# Fitting a minibinder to a charged surface of a Holdemania UPF0246 protein

Lysine and arginine make awkward docking points. Their side chains are long, mobile and comfortable in water, so a partner has to repay whatever freedom and hydration it takes from them. This site on the UPF0246 protein GKE08_15820 from Holdemania presented many of them, mixed with acidic residues and a little nonpolar surface.

Target sequence: MKILLSPAKTFRKEALSSVPSIQTPRFPEMTEQLHEELKKLTAAQWQKKFKLSEKAARENAARMNSAQPLTAALAAFHGEAFRSFHAETLKAEDWRYCEEHLRILSAYYGLLRPLDAIVPYRLDPMDKAGELLPLKLWKPILTQALAEEEVLILASQEYARMVEAADAVFVQFMKNGRKAPSMEAKKLRGTMARQIVDLKLEQREAVRQLQVGNYRYNPEQSQAKLWVFEEGEQE

Starting binder, a helical protein of 71 residues: NEEFEDEVEKKFDELFDIVEDADEDDYEEVKKLLFDTMKEIFKLLSKSDDPEDFEIFLEYFLEYLKFLESQ

A model of the two together, with the target as the first chain:
Amino acid sequence: MKILLSPAKTFRKEALSSVPSIQTPRFPEMTEQLHEELKKLTAAQWQKKFKLSEKAARENAARMNSAQPLTAALAAFHGEAFRSFHAETLKAEDWRYCEEHLRILSAYYGLLRPLDAIVPYRLDPMDKAGELLPLKLWKPILTQALAEEEVLILASQEYARMVEAADAVFVQFMKNGRKAPSMEAKKLRGTMARQIVDLKLEQREAVRQLQVGNYRYNPEQSQAKLWVFEEGEQE
Amino acid sequence: NEEFEDEVEKKFDELFDIVEDADEDDYEEVKKLLFDTMKEIFKLLSKSDDPEDFEIFLEYFLEYLKFLESQ
Repeated sequence: MKILLSPAKTFRKEALSSVPSIQTPRFPEMTEQLHEELKKLTAAQWQKKFKLSEKAARENAARMNSAQPLTAALAAFHGEAFRSFHAETLKAEDWRYCEEHLRILSAYYGLLRPLDAIVPYRLDPMDKAGELLPLKLWKPILTQALAEEEVLILASQEYARMVEAADAVFVQFMKNGRKAPSMEAKKLRGTMARQIVDLKLEQREAVRQLQVGNYRYNPEQSQAKLWVFEEGEQE
Repeated sequence: NEEFEDEVEKKFDELFDIVEDADEDDYEEVKKLLFDTMKEIFKLLSKSDDPEDFEIFLEYFLEYLKFLESQ
């Protein structure tokens, strides 16, 4: 089974120790095309395009125009899902399981393995880089890359649209009869991904037995390709 | 209202991004970005006649406040 995660917009500032040897991402030519377009943006254009402060815009422009340290993808992302995943506590066997089973969606890199070497970037699937639209660019490539795989989607809808995997299940968290709010959903996805890694699950169906916080699988709300985890009654 | 929920979610995601990008060196500009984004959310709410939309807004607003506490 392959487990798909969303990326994050924030990156860890301090390198993790004890991370295994890193490797080159799978689609370097495609990333280079996106890079060449982002490299053309001025700080003012970064600021307007991504609604950034002047300082954040200068930092993003500088990142695209200077050498940056390479970091393993799973250790580099630092958004809520990755904070809840706690990559800093992984041991060697955990890293082997992660490398085999975890994949991180990226508008810049396409599909990342945990040990793929990345630099910080800012790009979402609907953000054009010149005339390039990442969603359109990556969809056929990632669909082919996952064509033979059993897939569990622990990603947002925005990132899930980057691929049309033939055998995929989307996980949805429900609270008070609605989708869990975005940040809570990110925490739950990271927590679920970590439970799968800790248990070394090999069968996708075993995920339905997990309890993530007070969320449990609800078969009545679920469908063949949509597994709903619902928050238990509070007070 | 599903259209309202999608728009509110998008705007609150913008608030999360602004906070995550924030640095003390650009405090005044970050404060302006947060204020402008929140004004857009209130405009969406002010156009709604559906009482359920207020409950949707409150859920996202509470989540945003919890996020700020964790920062």

Every structure and binding outcome here came from computation, and nothing was measured. Each variant was compared with the baseline, the best design up to that point. Mutations were always in the binder, and residues of the other chain are marked as the target's.

## The first helix and its adjoining loop

Compared with the starting design, the binder carrying Glu14 to Gln and Asp26 to Ile showed a predicted loss of affinity. Glu14, in the first helix, had formed a salt bridge with target Lys51, while Asp26, in the loop, had hydrogen-bonded to target Ser53 and rested against Lys55. Glutamine lacks the charge and isoleucine the hydrogen bond, but the variant could not be placed reliably on the target, leaving its contacts unknown.

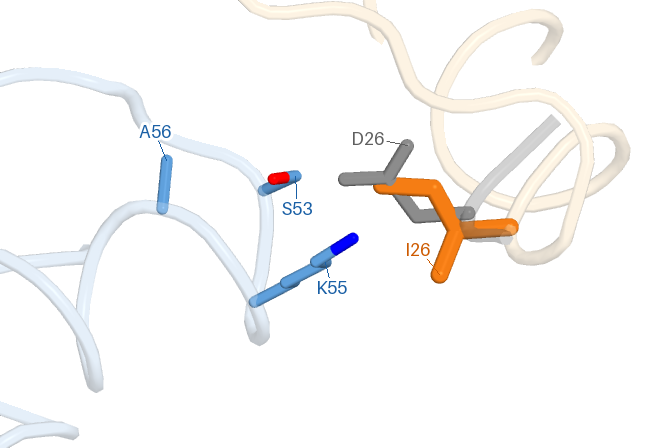
Asp26 to Ile beside target Ser53, Lys55 and Ala56, with the old side chain gray, the new one orange and target residues blue. Throughout, dashed lines are the polar contacts of just the one model drawn; only those that persist from model to model count as bonds in the text.

Glu2 to Asp with Glu5 to Gln was predicted to improve binding. Position 2 made no lasting contact either way. Glu5 had only grazed target Arg178 and Lys179, whereas Gln5 lay against Lys179 and hydrogen-bonded to its backbone. That bond was a plausible cause, though neither mutation was tried alone. The pair became the baseline.

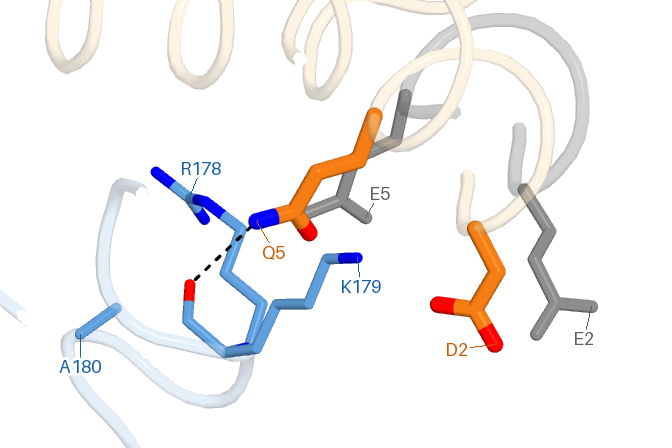
Glu5 to Gln and Glu2 to Asp, with target Arg178, Lys179 and Ala180.

## Across the three helices

With Tyr60 to Glu in the third helix, predicted binding was about the same as for the baseline. Glutamate kept the contact with target Pro181 and added a hydrogen bond to the backbone of target Ser182, while binder Glu55 paired with target Arg178. These additions may merely have offset the loss of the ring, and the mutation was not kept.

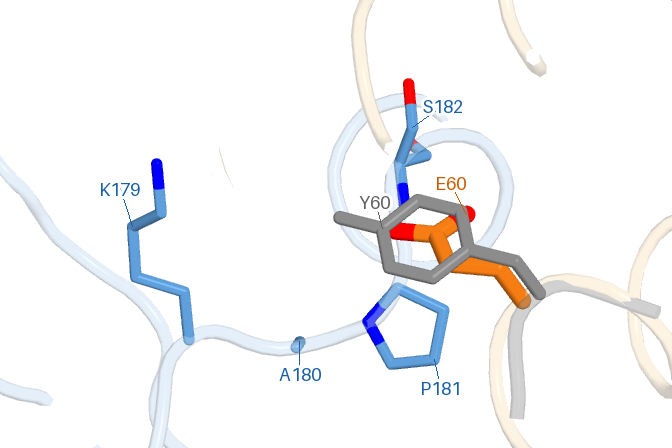
Tyr60 to Glu beside target Lys179, Ala180, Pro181 and Ser182.

The Asp21 to Asn variant was expected to bind on par with the baseline. Aspartate's salt bridge to target Arg122 dwindled to a light touch, and binder Asp17 lost hold of target Lys9. These first-helix pairings apparently contributed little overall, as is common where water competes for charges.

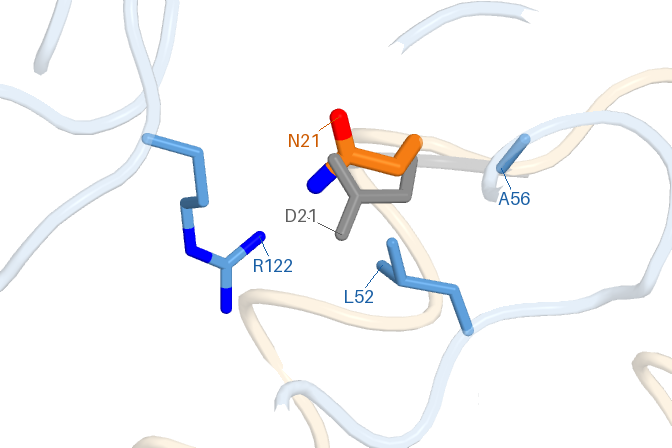
Asp21 to Asn near target Leu52, Ala56 and Arg122.

Lys31 to Leu with Leu62 to Lys was predicted to make the binder neither tighter nor looser. These positions, in the second and third helices, had no steady contact with the target before or after.

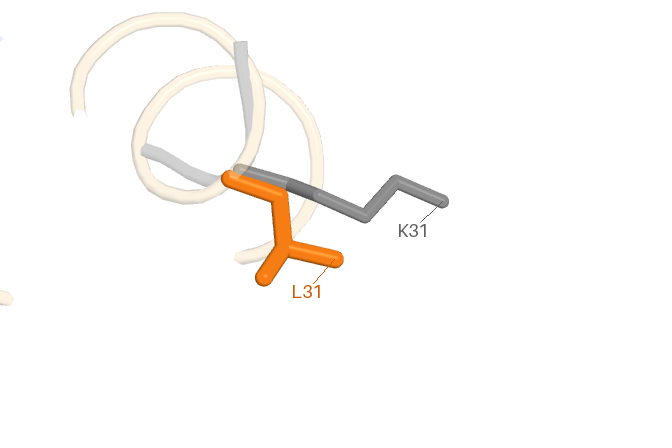
Lys31 to Leu, with no target residue near enough to draw.

## Position 20 and its surroundings

The binder carrying Glu20 to Arg showed lower predicted affinity than the baseline. Glu20, in the first helix, had leaned on target Thr10 and paired with target Arg83. Arginine kept the Thr10 contact and reached target Glu80, but also brought positive charge close to Arg83. The new salt bridge apparently could not make up for that reversal.

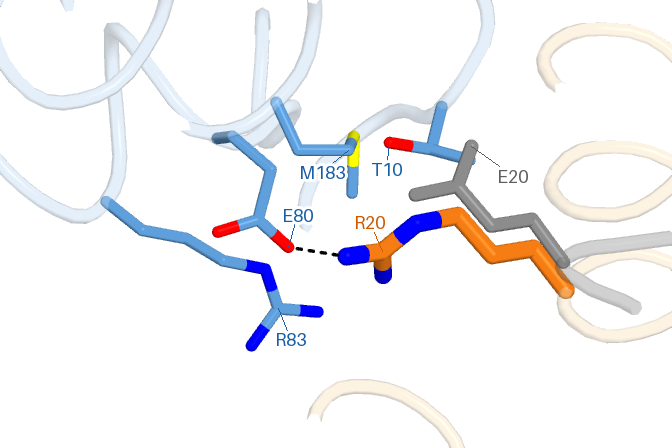
Glu20 to Arg among target Thr10, Glu80, Arg83 and Met183.

Glu20 to Arg combined with Tyr60 to Glu was predicted to impair binding. Glu60 again reached the backbone of target Ser182, but Arg20 pressed against target Arg83, and binder Glu9 parted from target Lys179. The single mutations pointed to Arg20 as the liability.

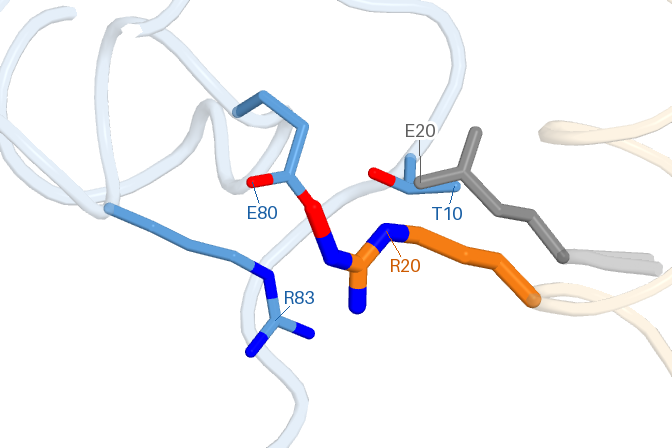
Glu20 to Arg beside target Thr10, Glu80 and Arg83.

With Phe35 to Asn in place, modelled binding roughly matched the baseline. Neither side chain at this second-helix position engaged the target. Replacing a large nonpolar residue could still affect folding, a separate question.

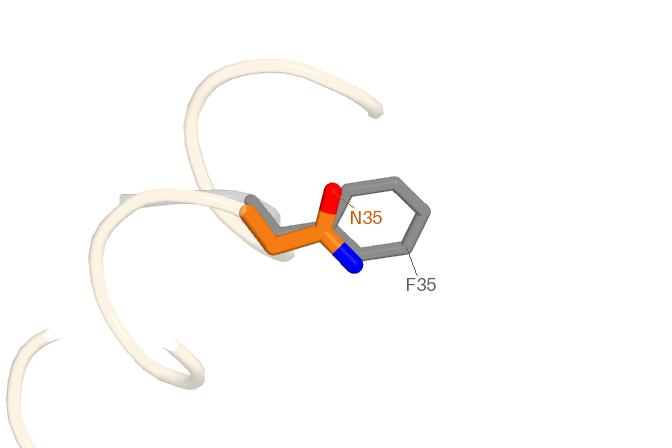
Phe35 to Asn, with no target residue within drawing range.

The variant with Glu20 to Gly and Asp25 to Pro was expected to bind far more weakly than the baseline. Glycine gave up the bridge to target Arg83 and scarcely reached Thr10. In the loop, Pro25 lost aspartate's bridge to target Lys55, and binder Asp23 let go of that lysine too, pairing with target Lys13 instead. Glycine loosens helices and proline restricts loops, so backbone changes may have compounded the damage.

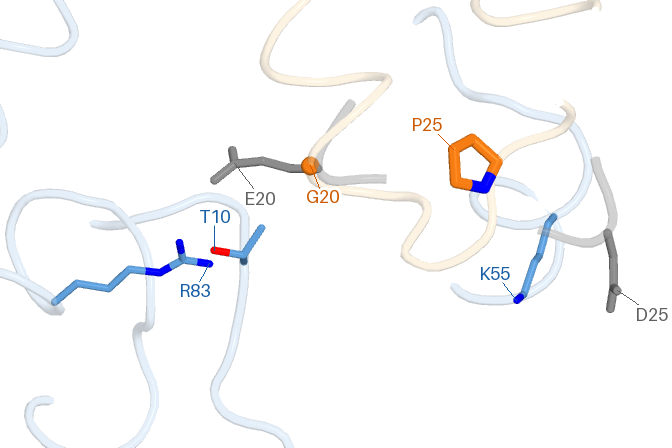
Glu20 to Gly and Asp25 to Pro, with target Thr10, Lys55 and Arg83.

## The face toward target Arg178 and Met183

Ile56 to Lys was predicted to make the binder much looser than the baseline. Both residues at this third-helix position lay against target Arg178, so the contact itself survived. The probable difference was charge: isoleucine offered a neutral surface, whereas lysine set one cation beside another.

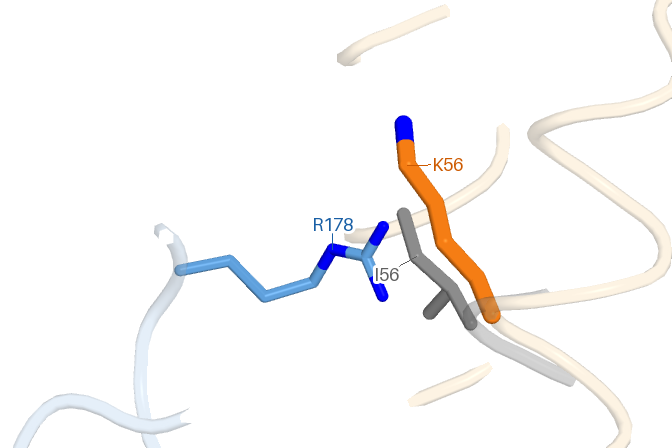
Ile56 to Lys against target Arg178.

The binder carrying Glu59 to Gln and Glu63 to Lys showed a large predicted loss of affinity. Further along the same helix, Glu59 had bonded with target Asn176 and Arg178. Glu63 had rested on target Pro181 and Met183 and hydrogen-bonded to the backbone of Met183 and Glu184. No trustworthy arrangement emerged for the variant. Making this face more positive may have been costly, but the mutations' shares could not be separated.

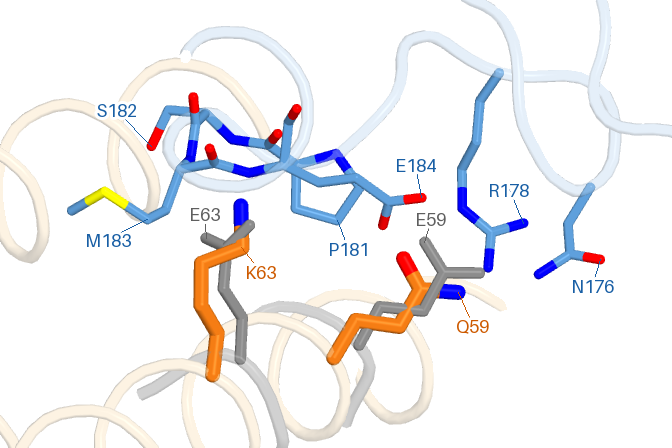
Glu63 to Lys and Glu59 to Gln, overlaid on the earlier design's pose, with target Asn176, Arg178, Pro181, Ser182, Met183 and Glu184.

Phe16 to Tyr together with Tyr60 to Glu was expected to strengthen binding. In the first helix, Tyr16 covered target Met183 as phenylalanine had. Glu60 bonded to the backbone of target Ser182, while binder Glu55 and Glu63 gained bridges to target Arg178 and Lys187, respectively. Since Glu60 alone had made no clear difference, the gain presumably needed Tyr16, by itself or in combination, although its contacts did not show why. Both mutations entered the baseline.

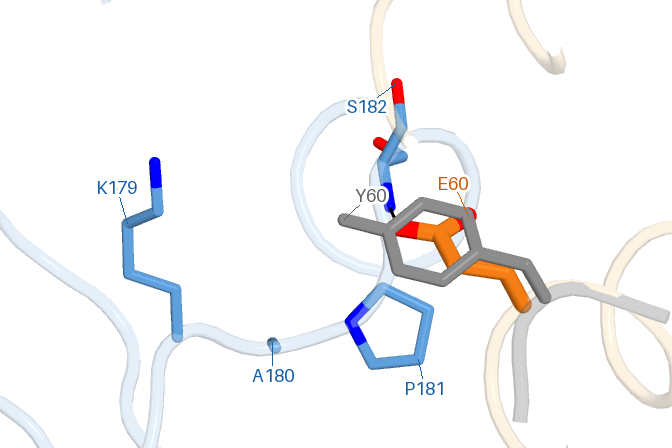
Tyr60 to Glu alongside target Lys179, Ala180, Pro181 and Ser182.

With Glu9 to Ala, predicted binding was stronger than for that new baseline. Glu9, in the first helix, had paired with target Lys179 and lain against Ser182; alanine only brushed Ser182. The contacts did not explain the gain, though alanine favors helices and is cheaper to take out of water. Ala9 was carried forward.

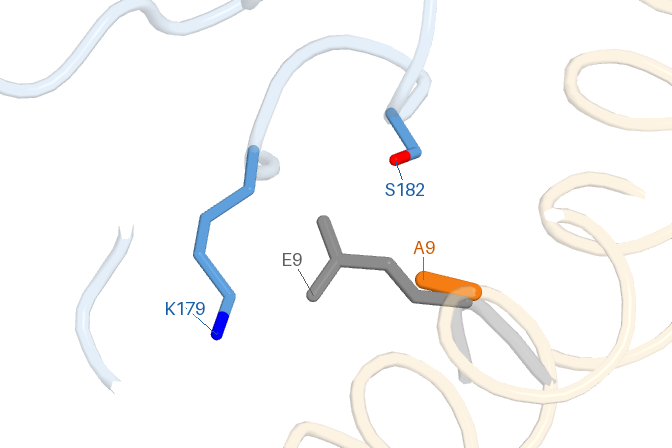
Glu9 to Ala near target Lys179 and Ser182.

## The polar margins

The variant with Asp21 to Gln and Glu29 to Phe was expected to bind more weakly than the baseline. Gln21 exchanged the bridge to target Arg122 for contact with Thr10. In the second helix, Phe29 settled on target Leu52 and Ser53 but lacked glutamate's hydrogen bonds to target Gln47 and the Glu54 backbone. Since neutralizing position 21 had been tolerated earlier, those bonds were the likelier loss.

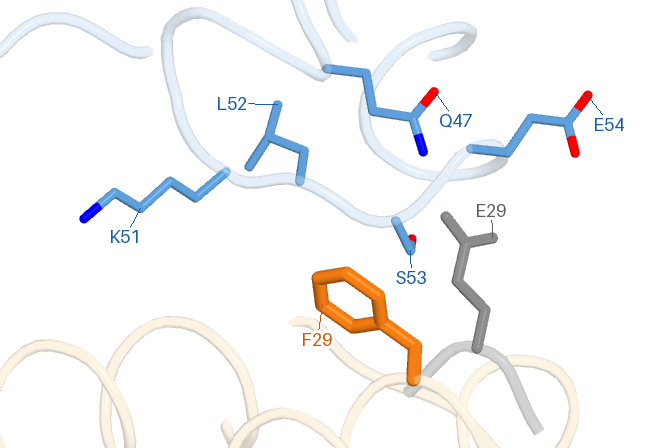
Glu29 to Phe among target Gln47, Lys51, Leu52, Ser53 and Glu54.

Glu20 to Arg with Tyr27 to Met was predicted to make the binder far looser. Arg20 again paired with target Glu80 while sitting near Arg83. Position 27, in the second helix, had no steady target contact either way, yet binder Asp21 lost target Arg122, and binder Asp23 and Asp25 loosened their hold on target Lys55. Tyr27 may have supported the loop, though it was never changed alone.

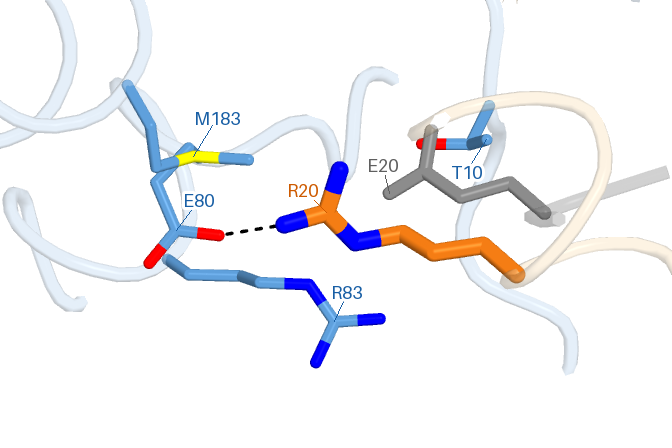
Glu20 to Arg with target Thr10, Glu80, Arg83 and Met183.

The binder carrying Lys66 to Glu showed essentially no change in predicted affinity. This third-helix position stayed clear of the target, although binder Glu63 gained a hydrogen bond to the backbone of target Glu184. Extra negative charge evidently did little here.

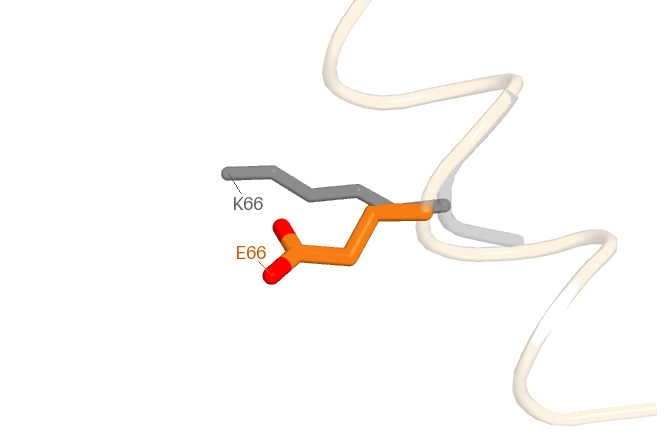
Lys66 to Glu, with no target residue close enough to show.

Asp21 to Asn with Phe54 to Lys made no appreciable difference to computed binding. Position 54, in the third helix, did not engage the target. Asn21 lost the bridge to target Arg122, but binder Asp17 switched to that arginine from target Lys9, perhaps compensating. Binder Glu55 also released target Arg178 as binder Glu52 moved against it.

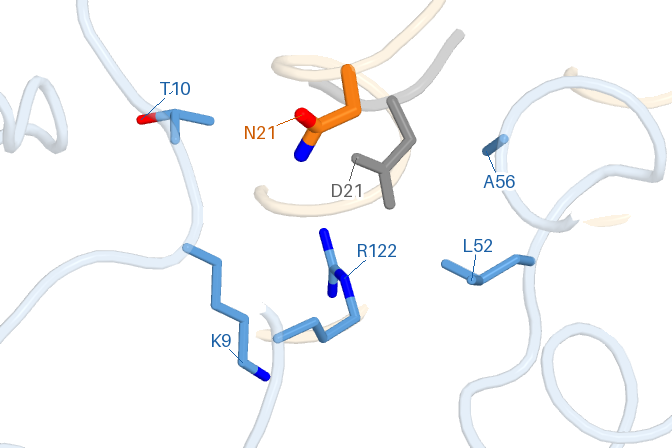
Asp21 to Asn near target Lys9, Thr10, Leu52, Ala56 and Arg122.

With Glu52 to Asp, modelled binding stayed about level with the baseline. The shorter third-helix side chain no longer reached target Arg178, possibly a cheap loss because other binder acids lay near that arginine.

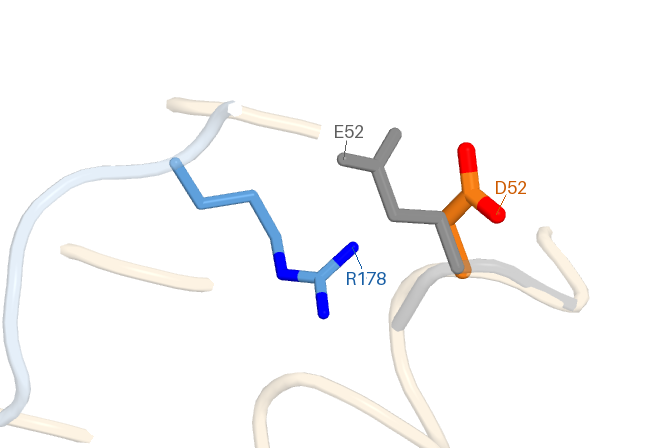
Glu52 to Asp near target Arg178.

## What this target wants

The best design carried Glu2 to Asp, Glu5 to Gln, Glu9 to Ala, Phe16 to Tyr and Tyr60 to Glu. It was predicted to bind far better than the starting design, through a confidently modelled interface.

Final binder: NDEFQDEVAKKFDELYDIVEDADEDDYEEVKKLLFDTMKEIFKLLSKSDDPEDFEIFLEEFLEYLKFLESQ

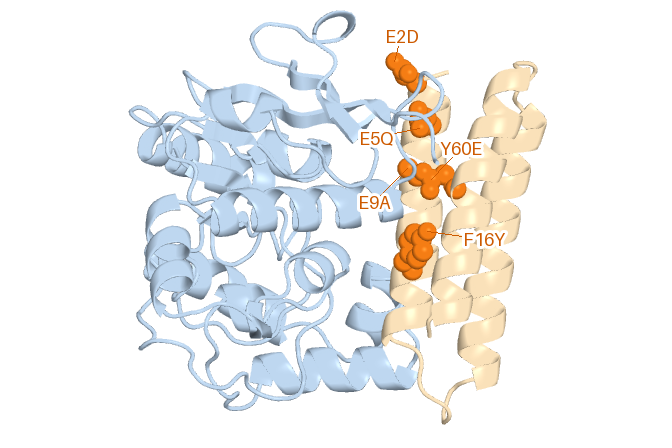
The final complex, with the target pale blue, the binder pale orange and side chains that differ from the start as orange spheres.

The predictions favored acids at particular places: binder Glu20 facing target Arg83 and, on the evidence of paired mutations, Glu59 and Glu63 along the target stretch from Asn176 to Lys187. Paired results also supported keeping binder Glu14 and the loop aspartates opposite target Lys51, Ser53 and Lys55, and Glu29 beside target Gln47. The charge of binder Asp21 and the reach of Glu52 seemed dispensable.

Between the charges, the models favored neutral contacts: binder Ile56 against target Arg178, an aromatic Tyr16 on target Met183, Gln5 at the backbone of target Lys179, and a small Ala9 near target Ser182. They argued against positive side chains beside target Arg83 or Arg178, and more tentatively against glycine at binder position 20, proline in the loop, or nonpolar replacements for the hydrogen-bonding residues at 26 and 29. An added salt bridge was no guarantee of better predicted binding, and its value appeared to depend on its neighbors.